# A minibinder against a Branchiostoma CARD protein

The target was a CARD domain-containing protein from Branchiostoma, possibly a single domain of it: MAESAELDETVVWSRDCLRRHRVRILDNMNDVTVRQVLDRLAERMSDEERERILCDGQVGVTTNDRIRNLLDTLPTKGQRTIDAFKRALWDCDCRFLVTEIDQIERQRES

The starting design was a minibinder of 69 residues: SELDRLIKRVERFLKKKGLDKTLKDFKKDVKKIKKEKSPKDARIKIYSLVHALSEKNGLDYNEVVFSNV

A model of the two together, with the target as the first chain:
């Protein structure tokens, strides 16, 4: 029985890493993923921050708007929250995205 | 399309590795996923599928997706 792949915690996602991969993240999250990620970040974001990111009471808010709001909020929350974001993507059907970003970041630093 | 090129690359990779059952299952799953109304959702699901099959078969996802085989 093969073991599952593990998240590579040796590749740290800095604020600059999030900036470099902003478009990649936007292209690879959908509405379900952004909500699941926010659920997993519940201990690190206030209810007010979650509401500001999702804007569920507002007309015309797109999924990309919600992802942008999330990506704008993460750098203000500190490195532990960015680490939790990476873990959340790994645990929600976005392992491919983490694997791709990690490989690019490894190559930058080697 | 970019997605179609990815699908063909994965199929060639699986065929070269002799993973015939995985290849058959992949083709079946891709056909089902391409019925998705949202092109973005279909793309995400196919990349997720490729990552999952890579894990299951001990393959390097980045090699499967980005390397010529």
């Amino acid at each position: 029985m093969a073991e599952s792949a593990e998240l590579d915690e040796t590749v740290v996602w800095s604020r600059d890493c999030l900036r470099r991969h902003r478009v990649r993240i936007l292209d690879n999250m959908n509405d379900v993923t952004v909500r699941q990620v926010l659920d997993r970040l519940a201990e690190r974001m206030s209810d007010e921050e979650r509401e500001r990111i999702l804007c569920d009471g507002q007309v015309g808010v797109t999924t990309n708007d919600r992802i942008r709001n999330l990506l704008d909020t993460l750098p203000t929350k500190g490195q532990r929250t960015i680490d939790a974001f990476k873990r959340a993507l790994w645990d929600c059907d976005c392992r491919f995205l983490v694997t791709e970003i990690d490989q690019i970041e490894r190559q930058r630093e080697s | 399309s970019e997605l179609d090129r990815l699908i063909k690359r994965v199929e060639r990779f699986l065929k070269k590795k002799g993973l015939d059952k995985t290849l058959k299952d992949f083709k079946k799953d891709v056909k089902k996923i391409k019925k998705e109304k949202s092109p973005k959702d279909a793309r995400i699901k196919i990349y997720s599928l490729v990552h999952a099959l890579s894990e299951k078969n001990g393959l390097d996802y980045n090699e499967v997706v980005f390397s010529n085989v």

The site had two neighbouring parts. Target residues Leu26 to Asn30, running from a helix into a loop, offered backbone groups and polar side chains. Target residues Asp93 to Gln103 surrounded the ring of Phe96 with charged and polar groups. The binder's third helix spanned both parts, and its fourth helix lay against the second.

All structures and effects on binding were computed, and none was measured. Each step made substitutions in the running best binder and was judged against it.

## The surface around target Phe96 and Thr99

Step 1 combined p.Ser48Asn and p.His51Tyr in the third helix. Ser48 had hydrogen-bonded to the backbone of target Asp93, while His51 had rested on target Arg95, Phe96 and Thr99, hydrogen-bonding to the last. The variant was predicted to bind more tightly and became the running best.

Asn48 kept the backbone bond and also reached target Phe96. Tyr51 covered the same residues as histidine without the hydrogen bond, and a salt bridge between binder Glu55 and target Arg95 disappeared. Fuller packing around Phe96 may have outweighed these losses, though neither substitution could be credited alone.

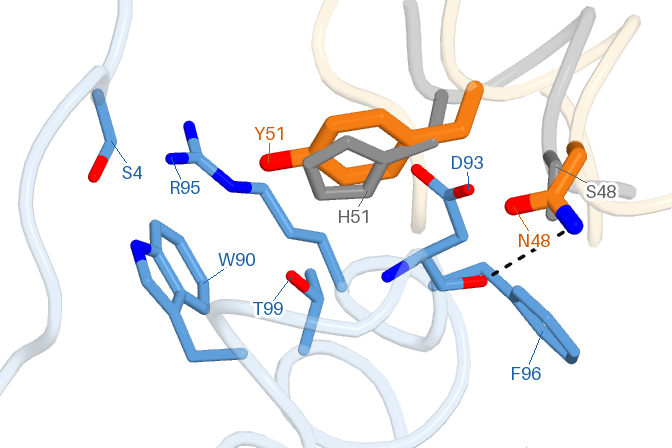
Substitutions p.Ser48Asn and p.His51Tyr near target Asp93, Arg95, Phe96 and Thr99, with old side chains gray, new ones orange and target residues blue. Each close-up shows one of several predicted models, with close polar atoms joined by dashes; a bond that most other predictions lack is treated as absent in the text.

Step 2 made p.Asn62Ile in the fourth helix, where asparagine had touched target Thr99 and Gln103 and hydrogen-bonded to the Thr99 backbone. A predicted gain followed, and the substitution was carried forward. Ile62 gave up the hydrogen bond but lay against target Thr99, Glu100 and Gln103. Its branched hydrocarbon probably suited the carbon-rich portions of these polar residues.

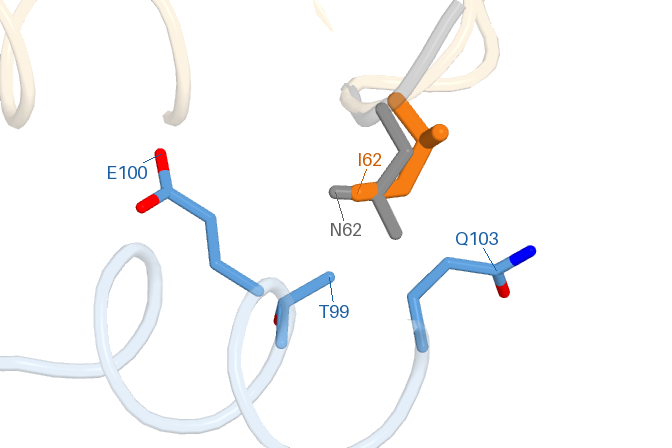
Substitution p.Asn62Ile beside target Thr99, Glu100 and Gln103.

## From target Asn28 across to Glu100

Step 3 brought together p.Lys40Asn, p.Arg43Leu and p.Tyr61Val. In the third helix, Lys40 had hydrogen-bonded to target Asn64 and the backbone of Leu26 and Met29, and Arg43 to target Asn28. In the fourth, Tyr61 had covered target Phe96, Thr99 and Glu100, hydrogen-bonding to the glutamate. The predicted loss was large, and the variant could not be placed reliably. The shorter side chains probably gave up hydrogen bonds at both ends of the interface.

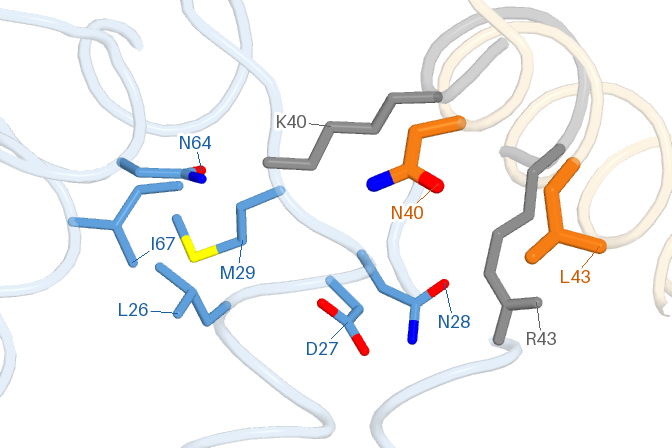
Substitutions p.Lys40Asn and p.Arg43Leu, overlaid on the earlier design's pose, near target Leu26 to Met29 and Asn64.

Step 4 tried p.Ile44Thr, p.Tyr47Ile and p.Tyr61Phe. All three original residues had touched target Phe96, with Ile44 also lying against target Asn28, Met29 and Asn30. This design was predicted to bind far more weakly, and its position on the target was uncertain. Added polarity at 44, the missing ring at 47 or the missing hydroxyl at 61 could each have contributed.

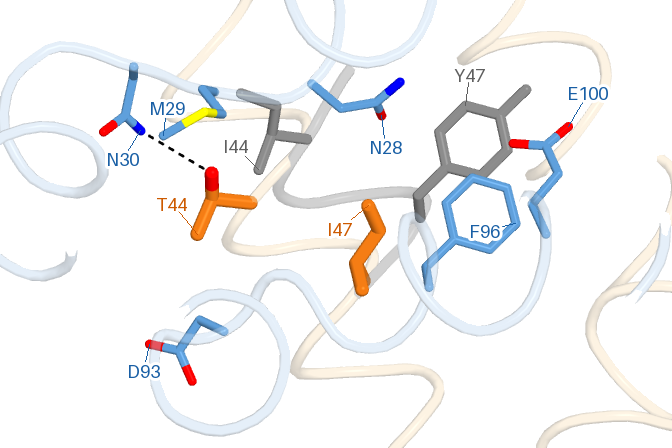
Substitutions p.Ile44Thr and p.Tyr47Ile with target Asn28 to Asn30, Phe96 and Glu100.

Step 5 introduced p.Arg43His, p.Ile44Leu and p.Tyr61Met, replacing the hydrogen-bond partners of target Asn28 and Glu100 and the isoleucine that linked the two parts of the site. The result was a large predicted loss, with no dependable arrangement of the complex. Leucine and methionine were still hydrophobic, so side-chain shape or lost polar groups may have mattered.

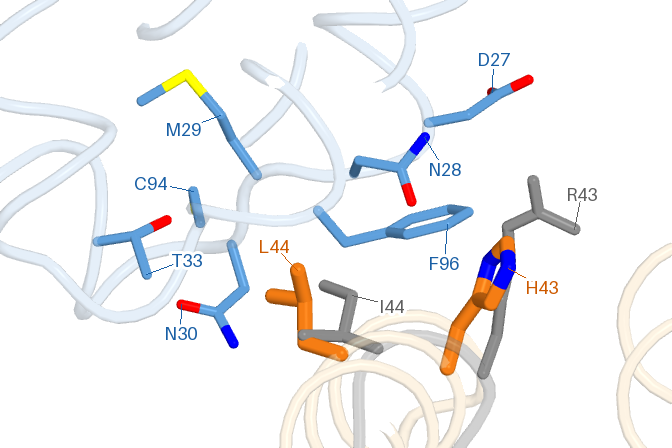
Substitutions p.Arg43His and p.Ile44Leu near target Asp27 to Asn30 and Phe96.

Step 6 paired p.Tyr47Arg with two reversions, p.Tyr51His and p.Ile62Asn. Both tyrosines had touched target Phe96, and Ile62 had lain along target Thr99, Glu100 and Gln103. Predicted binding was much weaker. Arg47 stayed on Phe96 and formed a salt bridge with target Glu100, His51 and Asn62 regained their bonds to target Thr99, and binder Glu55 again paired with target Arg95. Undoing the earlier packing changes plausibly cost more than these polar contacts returned, leaving the arginine's own effect unknown.

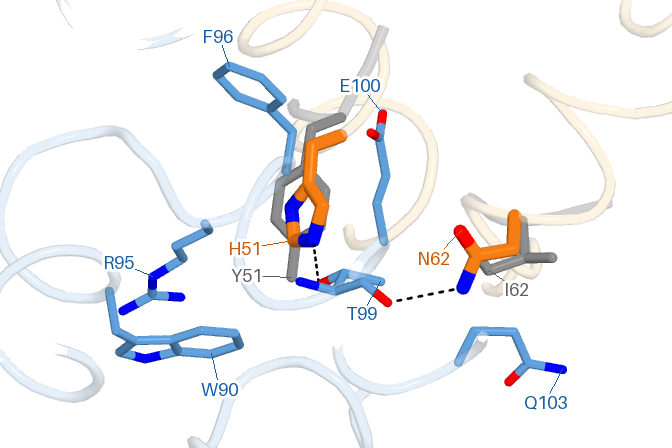
Substitutions p.Tyr51His and p.Ile62Asn with target Arg95, Phe96, Thr99, Glu100 and Gln103.

## The interface edges and the helices behind them

Step 7 made p.Glu55Tyr and p.Ile62Tyr. Glu55, in the third helix, had only grazed target Ala5, whereas Ile62 had met target Thr99, Glu100 and Gln103. The pair produced a large predicted loss. Tyr55 reached target Met1, Glu3 and Ala5, but Tyr62 retained only Gln103. The bulky ring perhaps fitted poorly at 62, and contact with the target's N-terminus apparently did not compensate.

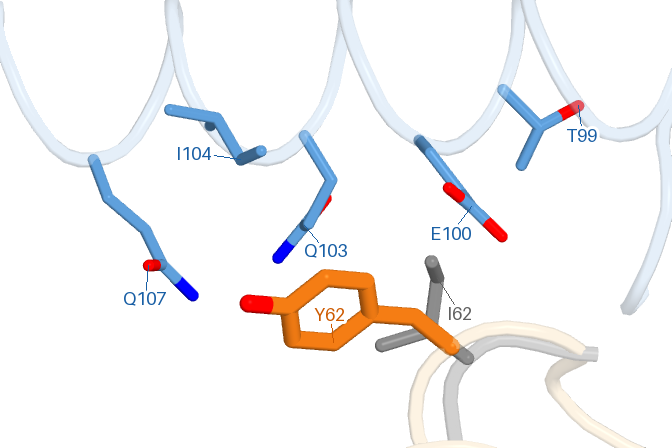
Substitution p.Ile62Tyr near target Thr99, Glu100 and Gln103.

Step 8 tested p.Leu6Phe in the first helix, at a position without lasting target contact. The variant was predicted to bind more weakly. Phe6 did not engage the target either, but binder Ile62 lost its contact with target Glu100. The larger residue may have shifted the binder's helices and so affected the interface indirectly.

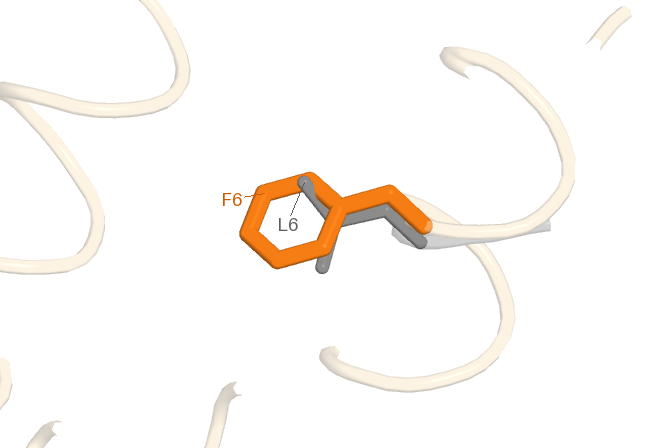
Substitution p.Leu6Phe, with no target residue close enough to be drawn.

Step 9 combined p.Arg43Thr, p.Glu55Val and p.Ile62Gln. The old residues had, respectively, bonded to target Asn28, brushed Ala5, and packed along Thr99, Glu100 and Gln103. Predicted binding fell sharply, and no trustworthy placement emerged. A polar residue at 62 may have hurt, in keeping with step 2, but the other substitutions could also have been responsible.

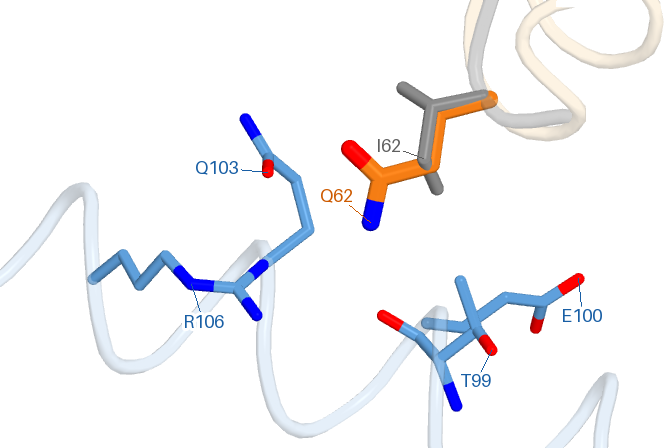
Substitution p.Ile62Gln, overlaid on the earlier design's pose, beside target Thr99, Glu100, Gln103 and Arg106.

Step 10 made p.Lys40His alone. The lysine had leaned on target Asp27 while bonding to Asn64 and the backbone of Leu26 and Met29. The outcome was a predicted loss. His40 kept the Asp27 contact and the Met29 bond, but lost the bonds to Leu26 and Asn64. Lysine's flexible chain and ammonium tip probably reached acceptors that a short, rigid ring could not.

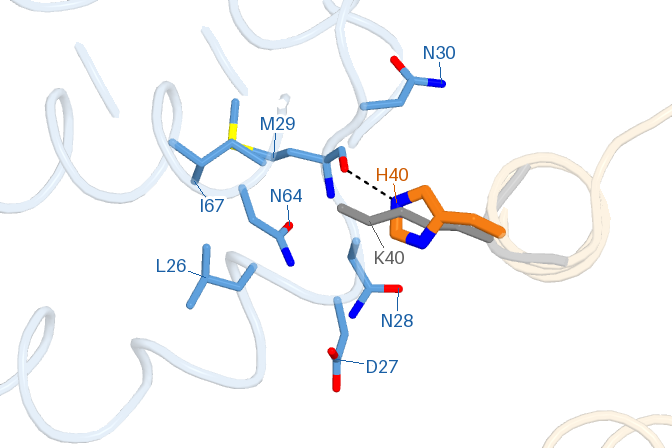
Substitution p.Lys40His among target Leu26 to Asn30, Asn64 and Ile67.

## Along the binder's third helix

Step 11 joined p.Pro39Ala, p.Tyr51His and p.Ile62Phe. Pro39 had made no persistent target contact, while Tyr51 and Ile62 had both touched target Thr99 and its neighbours. The design was predicted to bind more weakly. His51 and Phe62 met the same residues as their predecessors, and His51 bonded to Thr99. However, binder Lys40, Ile44 and Tyr61 lost contact with target Asn64, Met29 and Thr99, respectively. Despite new contacts by binder Arg43 and Asn48, this suggested a less snug overall fit.

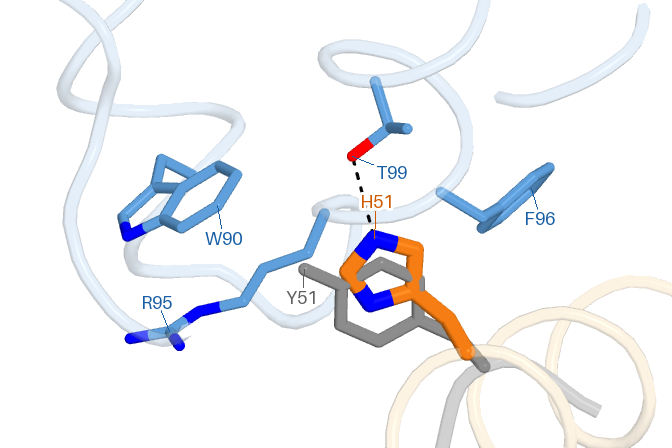
Substitution p.Tyr51His with target Trp90, Arg95, Phe96 and Thr99.

Step 12 introduced p.Asp41Thr, p.Tyr47Trp and p.Asn48Phe. Asp41 had hydrogen-bonded to target Asn30, Tyr47 and Asn48 had touched target Phe96, and Asn48 had also bonded to the target's Asp93 backbone. A large predicted loss resulted, leaving the complex without a reliable geometry. The larger aromatic groups may have crowded Phe96, and phenylalanine could not supply asparagine's side-chain hydrogen bond.

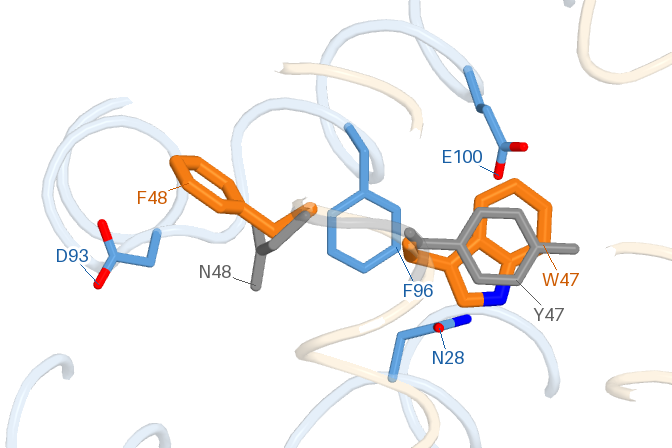
Substitutions p.Tyr47Trp and p.Asn48Phe near target Asn28, Asp93, Phe96 and Glu100.

Step 13 comprised p.Tyr51Thr, p.Glu55Phe and p.Ile62Ser. Tyr51 and Ile62 had packed along the target helix carrying Phe96 and Thr99, and Glu55 had skimmed target Ala5. The variant was predicted to bind much more weakly, and its contacts could not be assigned with confidence. Small polar residues at 51 and 62 probably left that helix poorly covered.

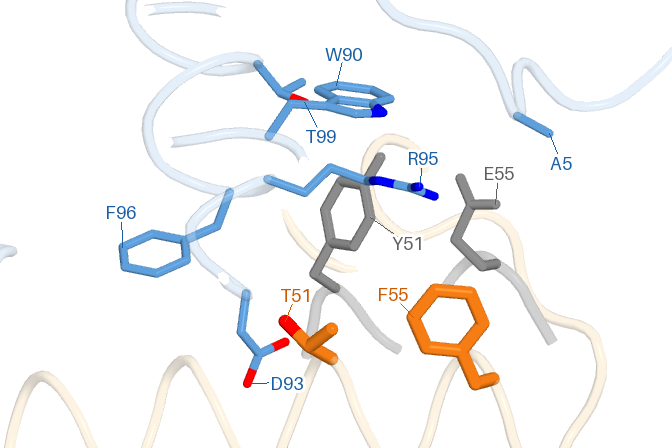
Substitutions p.Tyr51Thr and p.Glu55Phe near target Ala5, Arg95, Phe96 and Thr99.

Step 14 reversed a charge with p.Lys45Glu, where lysine had formed no stable contact with the target. This gave a predicted loss. Glu45 formed none either, so the contacts did not explain the result. Longer-range repulsion from the target's acidic residues was one possibility.

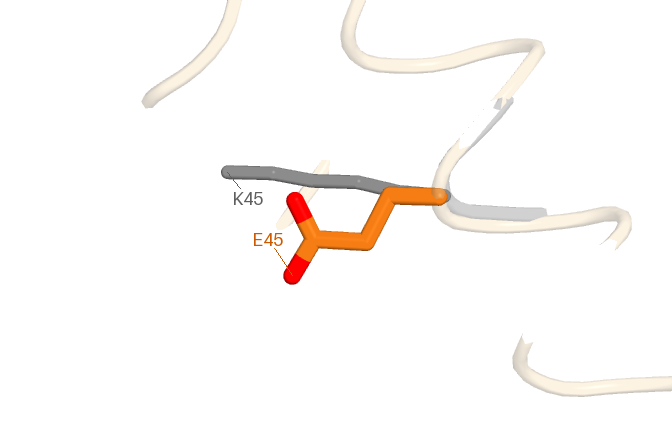
Substitution p.Lys45Glu, with no target residue within drawing distance.

Step 15 combined p.Pro39Ser, p.Tyr47Lys and p.Phe66Asn. Tyr47 had rested on target Phe96, while neither Pro39 nor the loop residue Phe66 had consistently touched the target in the running best. The design was predicted to bind more tightly, and all three substitutions were carried forward.

Lys47 still lay on Phe96 and added a salt bridge to target Glu100, although it approached the like charge of target Arg24. Ser39 and Asn66 made no lasting target contact. Binder Arg43 moved its hydrogen bond from target Asn28 to the Asp27 backbone, and binder Glu55 reached target Ser4. The salt bridge was a plausible contributor, but this step did not isolate it.

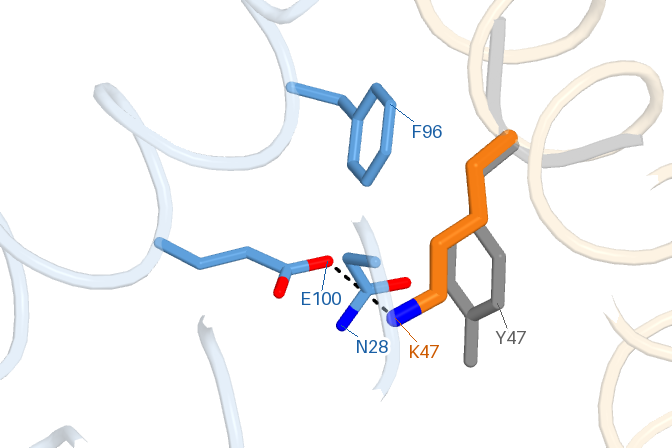
Substitution p.Tyr47Lys with target Asn28, Phe96 and Glu100.

Step 16 made p.Tyr51Gln and p.Glu55Lys. Tyr51 had covered target Arg95, Phe96 and Thr99, and Glu55 had touched target Ser4 and bonded to the Ala5 backbone. The predicted loss was large. Gln51 hydrogen-bonded to target Glu3 and the Phe96 backbone but no longer reached Thr99, while Lys55 sat near positively charged target Arg95. Reduced packing and charge repulsion were both likely causes.

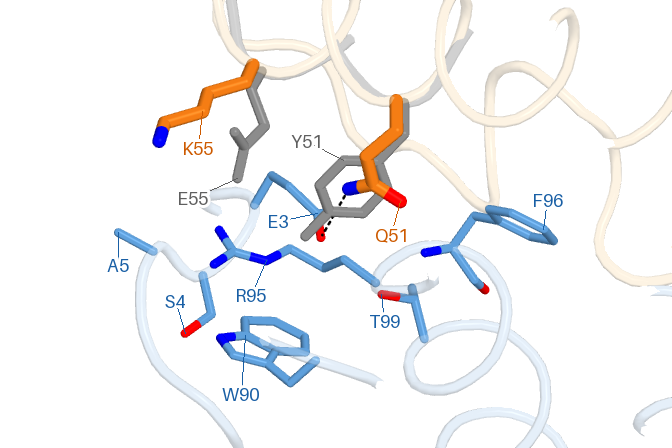
Substitutions p.Tyr51Gln and p.Glu55Lys near target Glu3 to Ala5, Arg95, Phe96 and Thr99.

Step 17 tested p.Lys47Asn, replacing the residue that had touched target Phe96 and paired with Glu100 near Arg24. The variant was predicted to bind more weakly. Asn47 kept the Phe96 contact but lost both charge interactions, suggesting that attraction to Glu100 had outweighed repulsion from Arg24. A salt bridge here was no guarantee, however, as the arginine-containing variant of step 6 had shown.

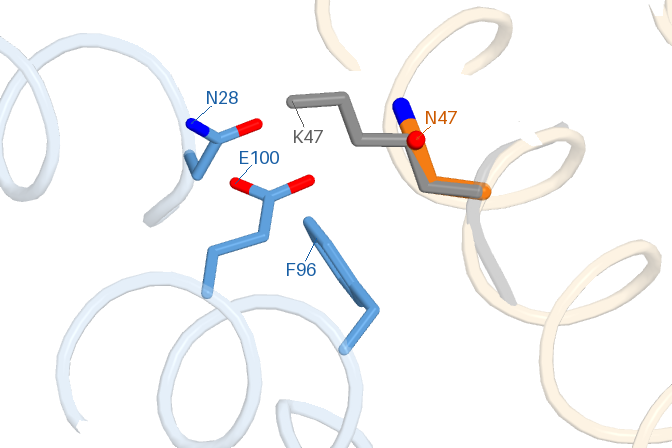
Substitution p.Lys47Asn beside target Asn28, Phe96 and Glu100.

## The whole interface

The overall best design came from step 15 and was predicted to bind far more tightly than the start, with a confidently modelled interface. It carried p.Pro39Ser, p.Tyr47Lys, p.Ser48Asn, p.His51Tyr, p.Asn62Ile and p.Phe66Asn.

Its sequence was: SELDRLIKRVERFLKKKGLDKTLKDFKKDVKKIKKEKSSKDARIKIKNLVYALSEKNGLDYIEVVNSNV

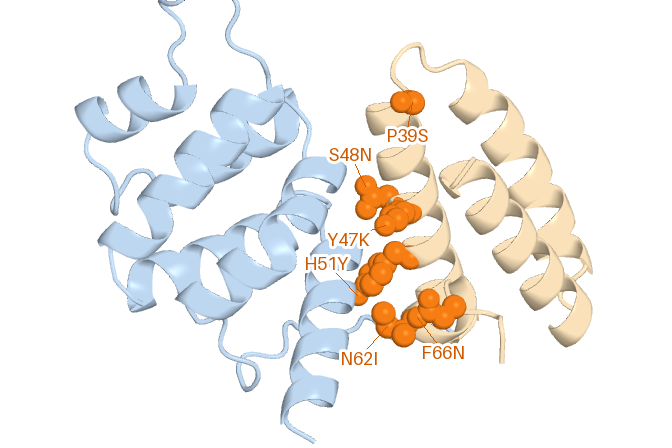
The final complex, with the target pale blue, the binder pale orange and side chains that differ from the start as orange spheres.

The predictions favored a binder that covered target Phe96 and Thr99, using tyrosines at 51 and 61 and branched hydrophobic isoleucines at 44 and 62. Around this core they favored Lys40 reaching the target's Leu26 and Met29 backbone, Lys47 pairing with target Glu100, and Asn48 bonding to the target's Asp93 backbone. Binder Asp41, Arg43 and Glu55 supplied polar contacts at the edges. Among these positions, only 40, 47 and 62 were changed singly, so the other preferences were less certain.

The predictions disfavored shortening either interface lysine or exchanging packing at 51 and 62 for hydrogen bonds. In combined substitutions, they also went against aromatic rings at 48 or 62 and a positive charge at 55, near target Arg95. Even away from direct contact, phenylalanine at binder position 6 and glutamate at 45 each brought a predicted loss.